# Nanobody interface with a Micromonospora globispora sigma-70 region 4 protein

The target was the RNA polymerase sigma factor 70 region 4 type 2 domain-containing protein from Micromonospora globispora.

Target sequence: MTYEEALDLLPVRYAQALHLRRLGCDEQAIAAELAVEPAAVGPMLQLAEAKLARLLAEPAEVAPSEGRGLQSPPEV

Starting nanobody, numbered sequentially along the chain: EVQLVESGGGLVQAGGSLRLFCAASGFTSNDDYRAWLRQAPGKRREWVALISPGGRTSYADSVKDRFTISRDNAKNTVSLQMNSLKPEDTAIYFCARLLGPRPVLWGQGTQVTVSS

Modelled complex:
């Protein structure tokens, strides 16, 4: 699964938080845009990154239940 | 090589409109996110607008309903329509590209000045 495909599977607010962070927005700016308390932004970004990492560890078009070693590339 | 170039900036009176353009060269991907940010004198760069590969948009509260981001993937351009401009919109406007885990690609910026 591509990075962009994985982002599209996240809830919109989580994807938006990741984009704003990458664009250099601080927690106050992110909190304002997402209508959350600044203290919530860190945990929200951690959860968004964890969800993204799980999705990126999956093979394209295939669920991760196949028992592959996803820390290494599949057999080429 | 791979670069973003902003254009369309200038001087406009308050209440006026201006359209910025961001031309991309050196790549032709349409699976990225594109953004506009701005930096006023003595202030941090702030986010203005974001557009997804599929055209889904989001805006900073300060510009919502006044600014519109759009993309033309065939021309590899992104634009920002700015209406009802205010003096506080005066800034250098930058476009940006987010693609996968790659570093954000930034344009050089275009000056927008709104006189009262």
């Amino acid at each position: 699964m591509t990075y962009e495909e994985a982002l599209d599977l996240l809830p919109v607010r989580y994807a938006q938080a990741l984009h704003l962070r990458r664009l250099g927005c601080d927690e106050q700016a992110i909190a304002a845009e997402l209508a959350v308390e600044p203290a919530a932004v860190g945990p929200m970004l951690q959860l968004a990154e964890a969800k993204l990492a799980r999705l990126l560890a999956e093979p394209a078009e295939v669920a991760p239940s196949e028992g592959r070693g996803l820390q290494s590339p599949p057999e080429v | 090589e791979v670069q973003l170039v902003e254009s369309g900036g200038g001087l406009v009176q308050a209440g006026g409109s201006l359209r910025l353009f961001c031309a991309a060269s050196g790549f032709t991907s349409n699976d990225d996110y594109r953004a506009w940010l701005r930096q006023a004198p003595g202030k941090r760069r702030e986010w203005v607008a974001l557009i997804s590969p599929g055209g889904r948009t989001s805006y900073a509260d300060s510009v919502k309903d006044r600014f519109t981001i759009s993309r033309d993937n065939a021309k590899n351009t992104v634009s920002l329509q700015m209406n009802s401009l205010k003096p506080e919109d005066t800034a250098i406007y930058f476009c940006a590209r987010l693609l996968g885990p790659r570093p954000v690609l930034w344009g050089q910026g275009t000056q927008v000045t709104v006189s009262s």

All structures and binding changes described here came from a model's prediction of how well each variant fits the target, and none was measured.

## The CDR2 and CDR3 loops

The first design combined L50→R in CDR2 with L99→P in CDR3, and the predicted effect was negative. One substitution exchanged a hydrophobic side chain for a charged one, and the other restricted the backbone. Neither this variant nor the starting nanobody could be placed reliably on the target, so no contact explained the decline. The starting sequence remained the baseline.

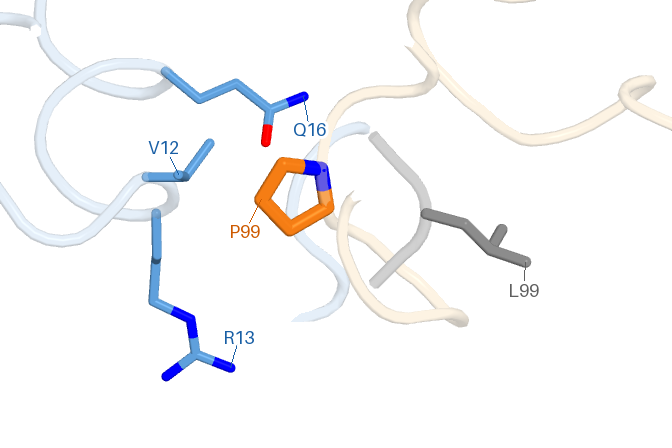
L99→P near target V12, R13 and Q16, with the old binder overlaid on the new pose, the old side chain in gray, the new one in orange and target residues in blue. The close-ups each come from a single predicted structure, whose polar contacts are dashed; the text goes by what most predictions agree on, which may be fewer bonds.

Y59→L, in CDR2, had a neutral predicted effect. The leucine made no consistent contact with the target, which suggested that this position lay outside the binding surface. The baseline kept its tyrosine.

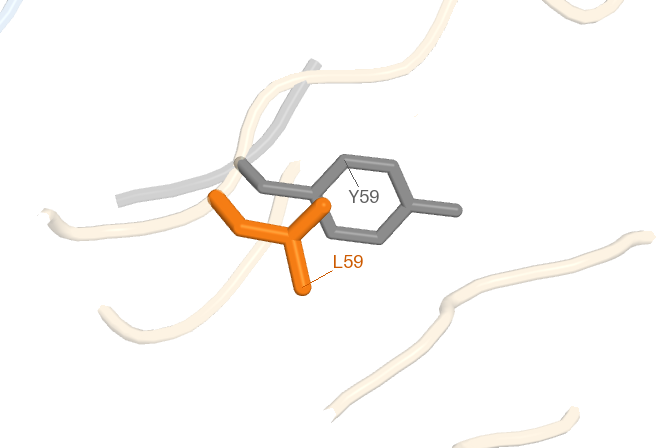
Y59→L, with no target residue near enough to be drawn.

For R56→Y with S58→G, both in CDR2, the prediction was negative. The pair removed a positive charge and a small hydroxyl side chain while making the backbone more flexible. The binding geometry stayed uncertain, leaving the cause unclear, and both were dropped.

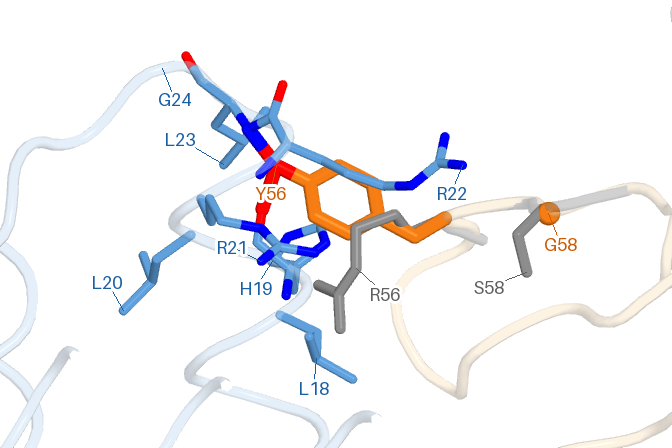
R56→Y and S58→G beside target residues L18 to G24, with the old binder overlaid on the new pose.

A design carrying Y59→R also came out neutral in the prediction and was set aside. Arginine, like leucine before it, found no lasting partner on the target. Aromatic, aliphatic and charged side chains had now fared alike at this position.

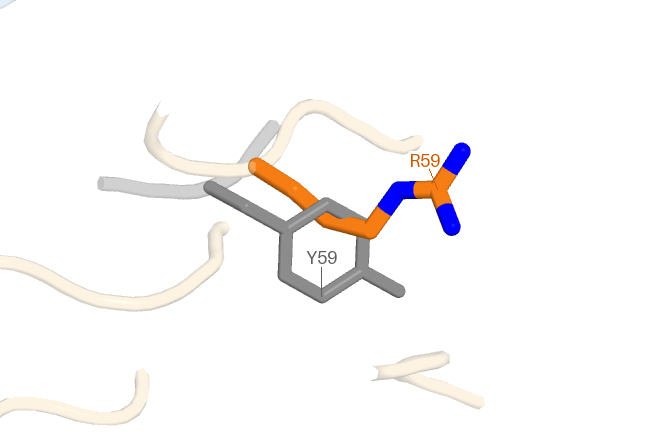
Y59→R, with no target residue within drawing range.

L50→V in CDR2, together with L98→A and R102→Y in CDR3, had a neutral predicted effect. Shortening two leucines and replacing a charge with an aromatic ring left the complex unresolved, so the result said little about what these positions would tolerate in a settled interface. The baseline stood.

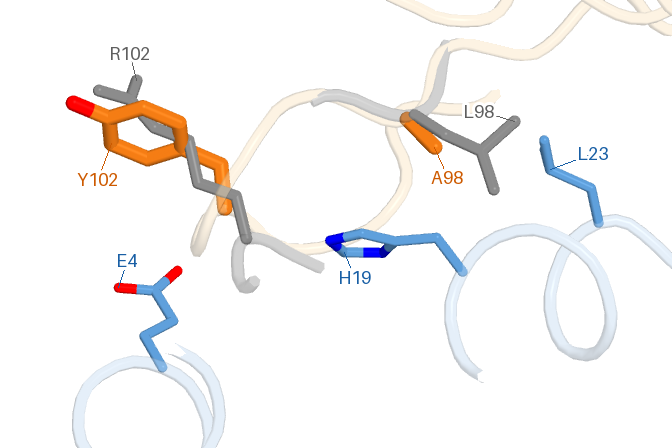
L98→A and R102→Y near target E4, H19 and L23, with the old binder overlaid on the new pose.

With L50→N, L98→V and G100→L, the predicted effect was negative. This design made CDR2 more polar and put a bulky side chain in place of a CDR3 glycine. There was still no dependable geometry to interpret, and none of the three was kept.

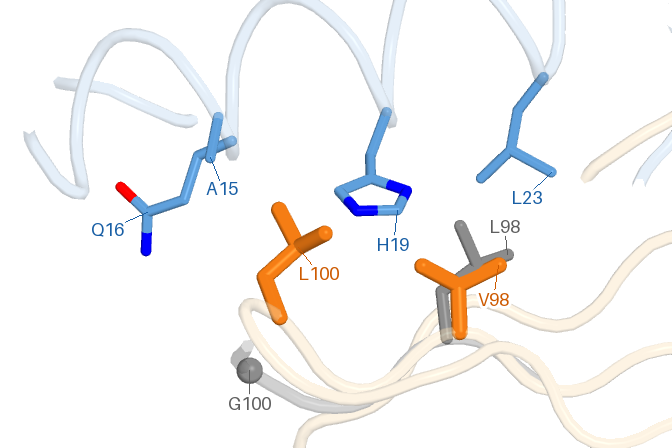
G100→L and L98→V near target A15, Q16, H19 and L23, with the old binder overlaid on the new pose.

## CDR1 and the CDR2 hairpin

Y33→S in CDR1 and P53→F in CDR2 together had a positive predicted effect. The nanobody now took up a defined position, in which its S33 hydrogen-bonded to target E4 and its F53 lay against target E4 and E5. A short hydroxyl side chain suits a nearby carboxylate, while an aromatic ring can cover the hydrocarbon portions of glutamates. Their separate contributions were unknown, and both entered the new baseline.

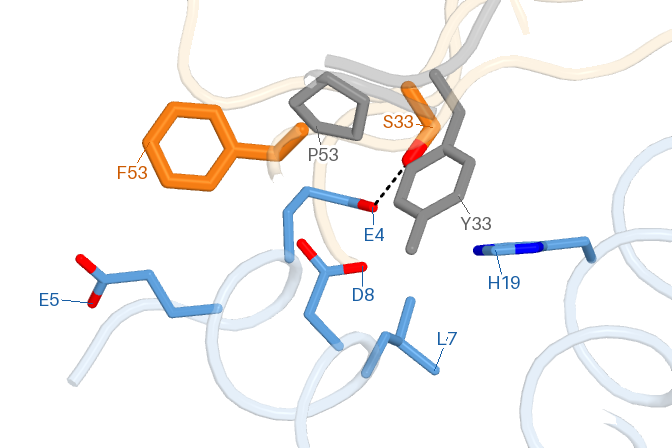
Y33→S and P53→F with target E4, E5, L7, D8 and H19.

The next design joined the reversion F53→P to S58→A and L99→F, with a negative predicted effect. In the baseline, binder F53 had covered target E4 and E5, binder S58 had hydrogen-bonded to target Q16, and binder L99 had only grazed target E4 and R22. The variant no longer docked convincingly and was discarded. Losing the ring and the hydroxyl plausibly mattered more than altering the peripheral leucine.

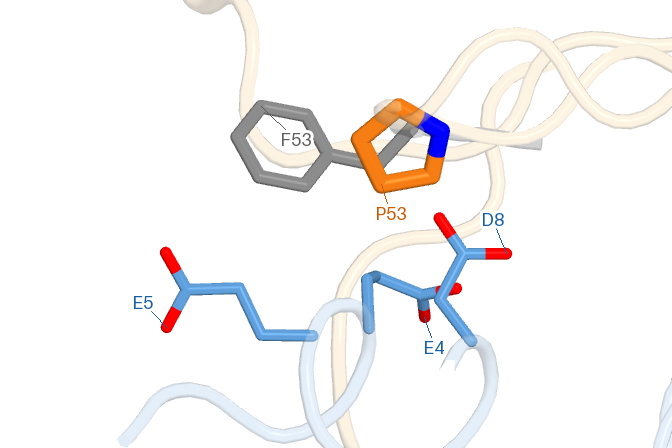
F53→P beside target E4, E5 and D8.

S33→A paired with S58→Y was strongly negative in the prediction. The two serines had hydrogen-bonded to target E4 and Q16, respectively. Alanine cannot make such a side-chain bond, and tyrosine holds its hydroxyl much farther from the backbone. The variant's placement was too uncertain to show which change was responsible, and the baseline kept both serines.

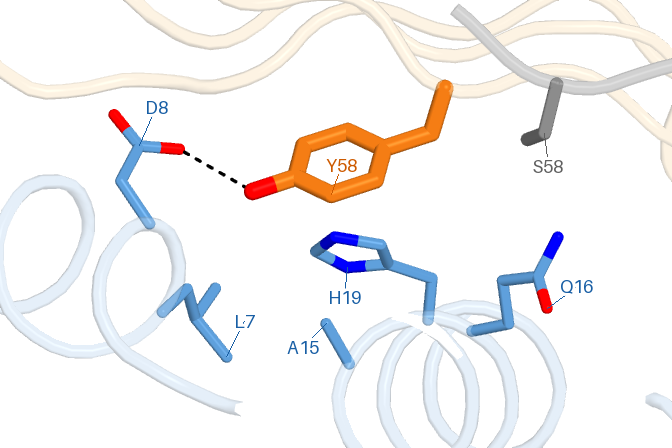
S58→Y among target L7, D8, A15, Q16 and H19.

## Across the binding surface

A large negative effect was predicted for S52→I, F53→L and P101→D. Binder S52 had hydrogen-bonded to target D8, F53 had rested on target E4 and E5, and P101 in CDR3 had sat against target Y3. The design removed a hydroxyl, shrank a hydrophobic surface and brought a negative charge toward the target's acidic N-terminal region. Any of these could have cost it its defined position, and it was not pursued.

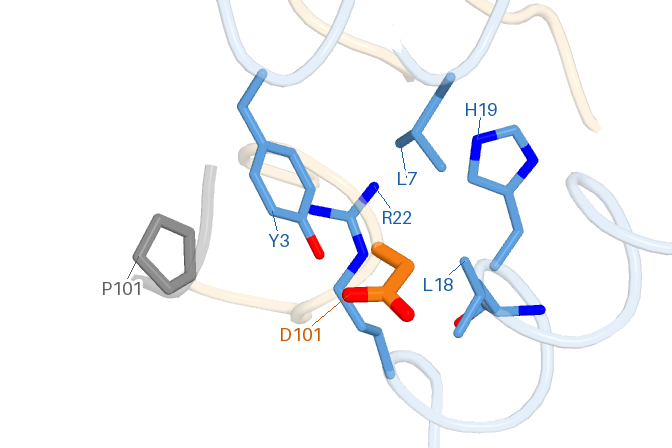
P101→D near target Y3, L7, L18, H19 and R22, with the variant overlaid on the earlier design's pose.

A35→M in CDR1, S58→T and G100→L likewise had a strongly negative predicted effect. Binder A35 had fitted against target L23, and the backbone of binder G100 had hydrogen-bonded to target E4 and R22. Larger side chains may have crowded these close approaches, although threonine retained a hydroxyl like the one that had reached target Q16. No reliable complex emerged, and the baseline was unchanged.

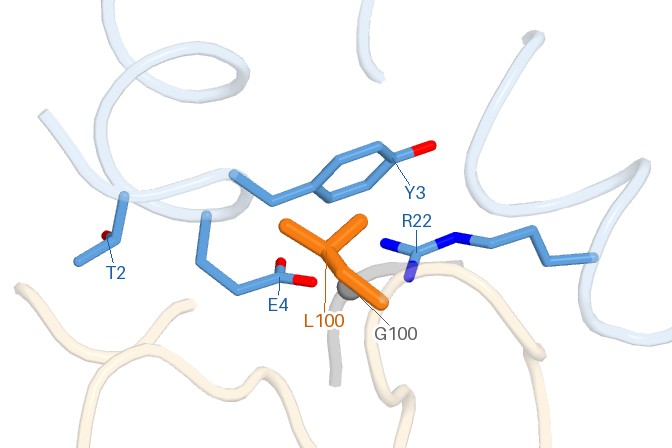
G100→L near target T2, Y3, E4 and R22, with the variant overlaid on the earlier design's pose.

F53→P and S58→A, this time with L99 left alone, gave a negative prediction. Proline made no consistent contact where phenylalanine had covered target E4 and E5. Alanine only brushed target Q16 and E33, without the serine's hydrogen bond. The pair was therefore enough to cause a decline without L99→F, and it was not adopted.

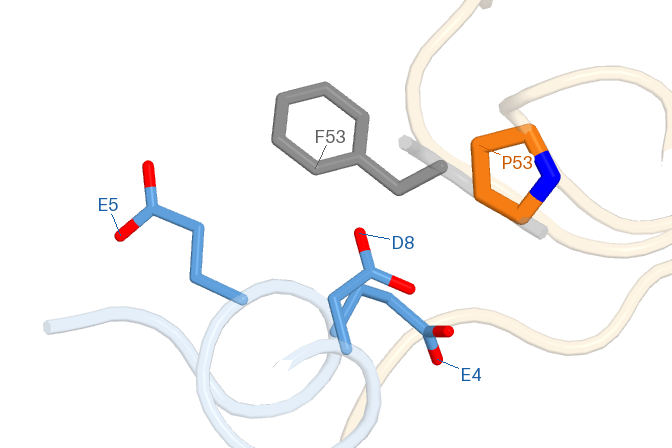
F53→P with target E4, E5 and D8.

On its own, P101→T had a large negative predicted effect. The proline had lain against the ring of target Y3, and with threonine the model could no longer settle on a binding geometry. Proline both offers a nonpolar surface and stiffens a loop, and this baseline may have depended on either property. P101 stayed.

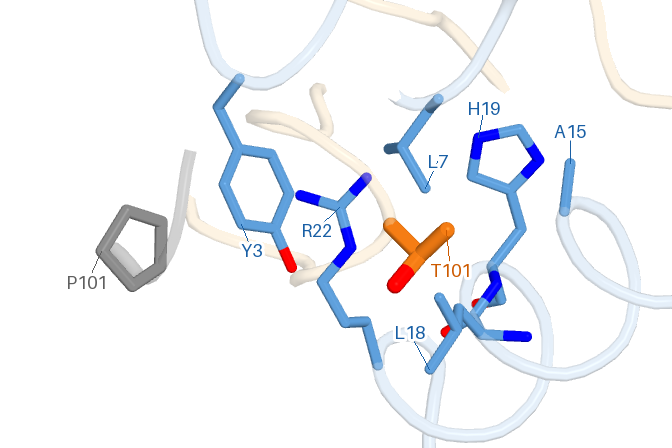
P101→T near target Y3, L7, A15, L18, H19 and R22, with the variant overlaid on the earlier design's pose.

## CDR2 and the target's V12–H19 face

The predicted effect of S58→Y alone was strongly positive. Serine had offered a hydrogen bond to target Q16, whereas tyrosine spread across target V12, Q16 and H19, a stretch of helix that apparently suited a broad ring. Elsewhere, framework W47 and the backbone of framework D61 gained hydrogen bonds to target E33. Binder R56 lost its salt bridge with target D8 and its hydrogen bond to the backbone of target L7.

This design became the baseline. It also pointed to S33→A as the likely cause of the earlier decline when the two substitutions were combined, and so to the value of the S33 hydroxyl.

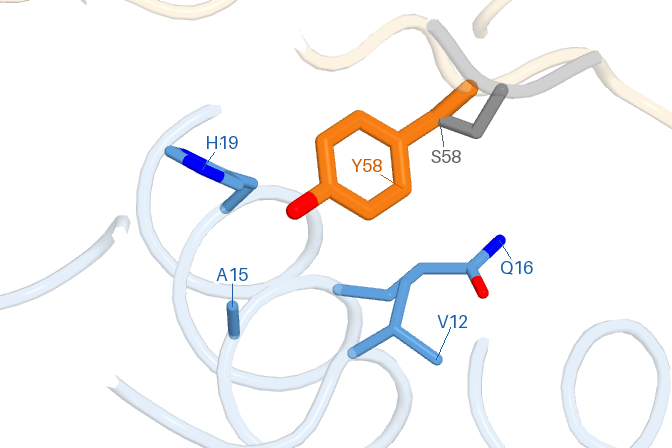
S58→Y with target V12, A15, Q16 and H19.

Combining L50→H, R56→N and Y58→S produced a large negative effect in the prediction. Binder L50 had leaned on target H19, a residue also covered by binder Y58. Binder R56 had stretched along target D8 and V12 and hydrogen-bonded to the target backbone at D8 and L10. Shorter or more polar replacements probably stripped away much of this surface, and the complex became ill-defined. The design was dropped, with only the Y58 reversion known to be costly by itself.

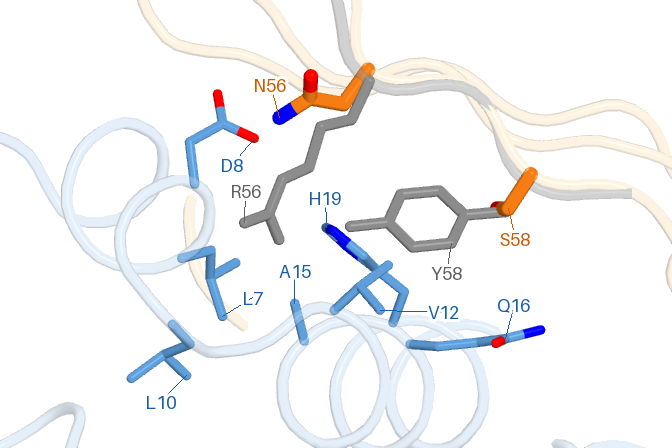
R56→N and Y58→S near target D8, L10, V12, Q16 and H19, with the variant overlaid on the earlier design's pose.

## CDR3 and the target's N-terminal region

G54→Y in CDR2 with G100→I in CDR3 was predicted to have a strongly negative effect. Binder Y54 kept the glycine's backbone hydrogen bond to target D8, added a hydrogen bond to target E5 and lay against both residues. Binder I100 pressed on target Y3 and R22 and retained the backbone bond to target E4, but lost the one to R22. The added contacts did not account for the decline, though the loops may have needed the compactness or backbone freedom of glycine. Both glycines were retained.

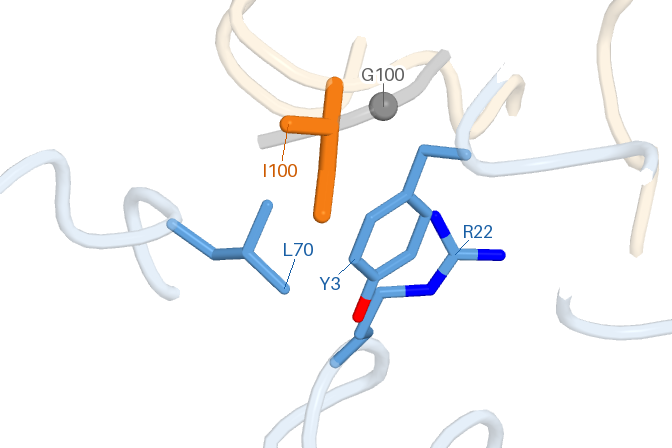
G100→I near target Y3, R22 and L70, with the old binder overlaid on the new pose.

For L98→I and G100→T, the predicted effect was negative. Isoleucine met target R22 and L23 just as leucine had. Threonine kept the backbone bond to target E4, contacted target Y3 and R22, and hydrogen-bonded to R22 in place of the glycine's backbone bond. The backbone of binder R102 also gained a bond to target R22. These contacts offered no clear reason for the loss, but two β-branched residues may have strained CDR3. The baseline did not change.

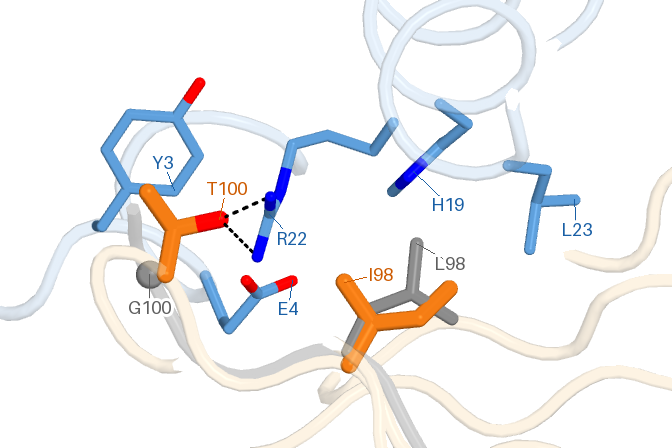
G100→T and L98→I with target Y3, E4, H19, R22 and L23.

Three CDR3 substitutions, L99→W, P101→T and V104→P, together had a positive predicted effect and were carried forward. Binder T101 sat against target Y3, which the proline had only skimmed in this baseline. Like their predecessors, W99 made only glancing contact with target E4 and R22, and P104 with target R22. In CDR1, binder D31 gained a hydrogen bond to target T2 and contact with T2 and E4.

Since P101→T alone had been strongly negative before Y58 was present, its effect evidently depended on context. The new proline may have helped shape the loop, but no single substitution could be credited.

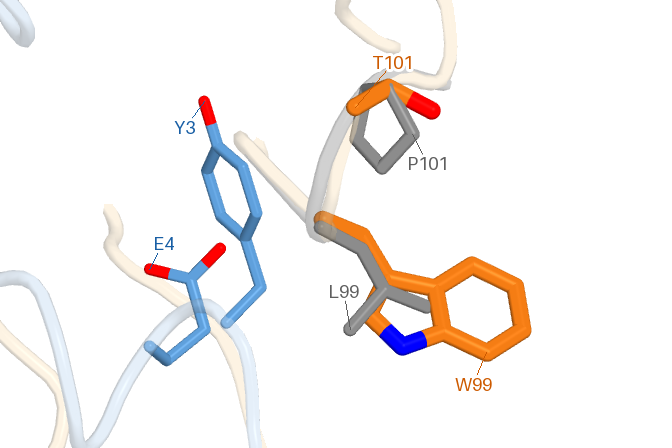
L99→W and P101→T beside target Y3 and E4.

## The interface as a whole

The best design carried Y33→S, P53→F, S58→Y, L99→W, P101→T and V104→P. Its interface was modelled with confidence, and the overall predicted effect relative to the start was strongly positive.

Best design: EVQLVESGGGLVQAGGSLRLFCAASGFTSNDDSRAWLRQAPGKRREWVALISFGGRTYYADSVKDRFTISRDNAKNTVSLQMNSLKPEDTAIYFCARLWGTRPPLWGQGTQVTVSS

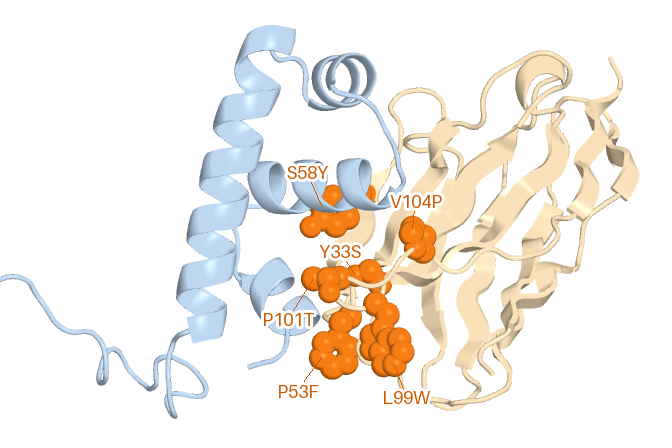
The whole final complex, with the target in pale blue, the binder in pale orange and the side chains that differ from the start as orange spheres.

The predictions favored small polar groups facing the target's acidic N-terminal helix. Binder S33 bonded to target E4, and binder S52 and the G54 backbone bonded to target D8. Binder F53 supplied aromatic cover for target E4 and E5, while D31 reached target T2.

Along the next target helix, the favored side chains were mostly hydrophobic. Binder Y58, the best-supported single substitution, covered target V12, Q16 and H19, flanked by L50 and the long side chain of R56. Binder A35, L37 and L98 gathered around target L23, and framework W47 lay against target L20, C25 and E33. These neighbors were never varied individually, so their roles were less certain.

In CDR3, the predictions favored glycine at position 100, with its backbone bonded to target E4 and R22. Every design replacing it fared worse, although each carried other substitutions too. The changes to avoid were removing the hydroxyl at binder position 33, giving up the rings at 53 and 58, adding bulk at the glycines, and introducing T101 without the changes that accompanied it in the best design.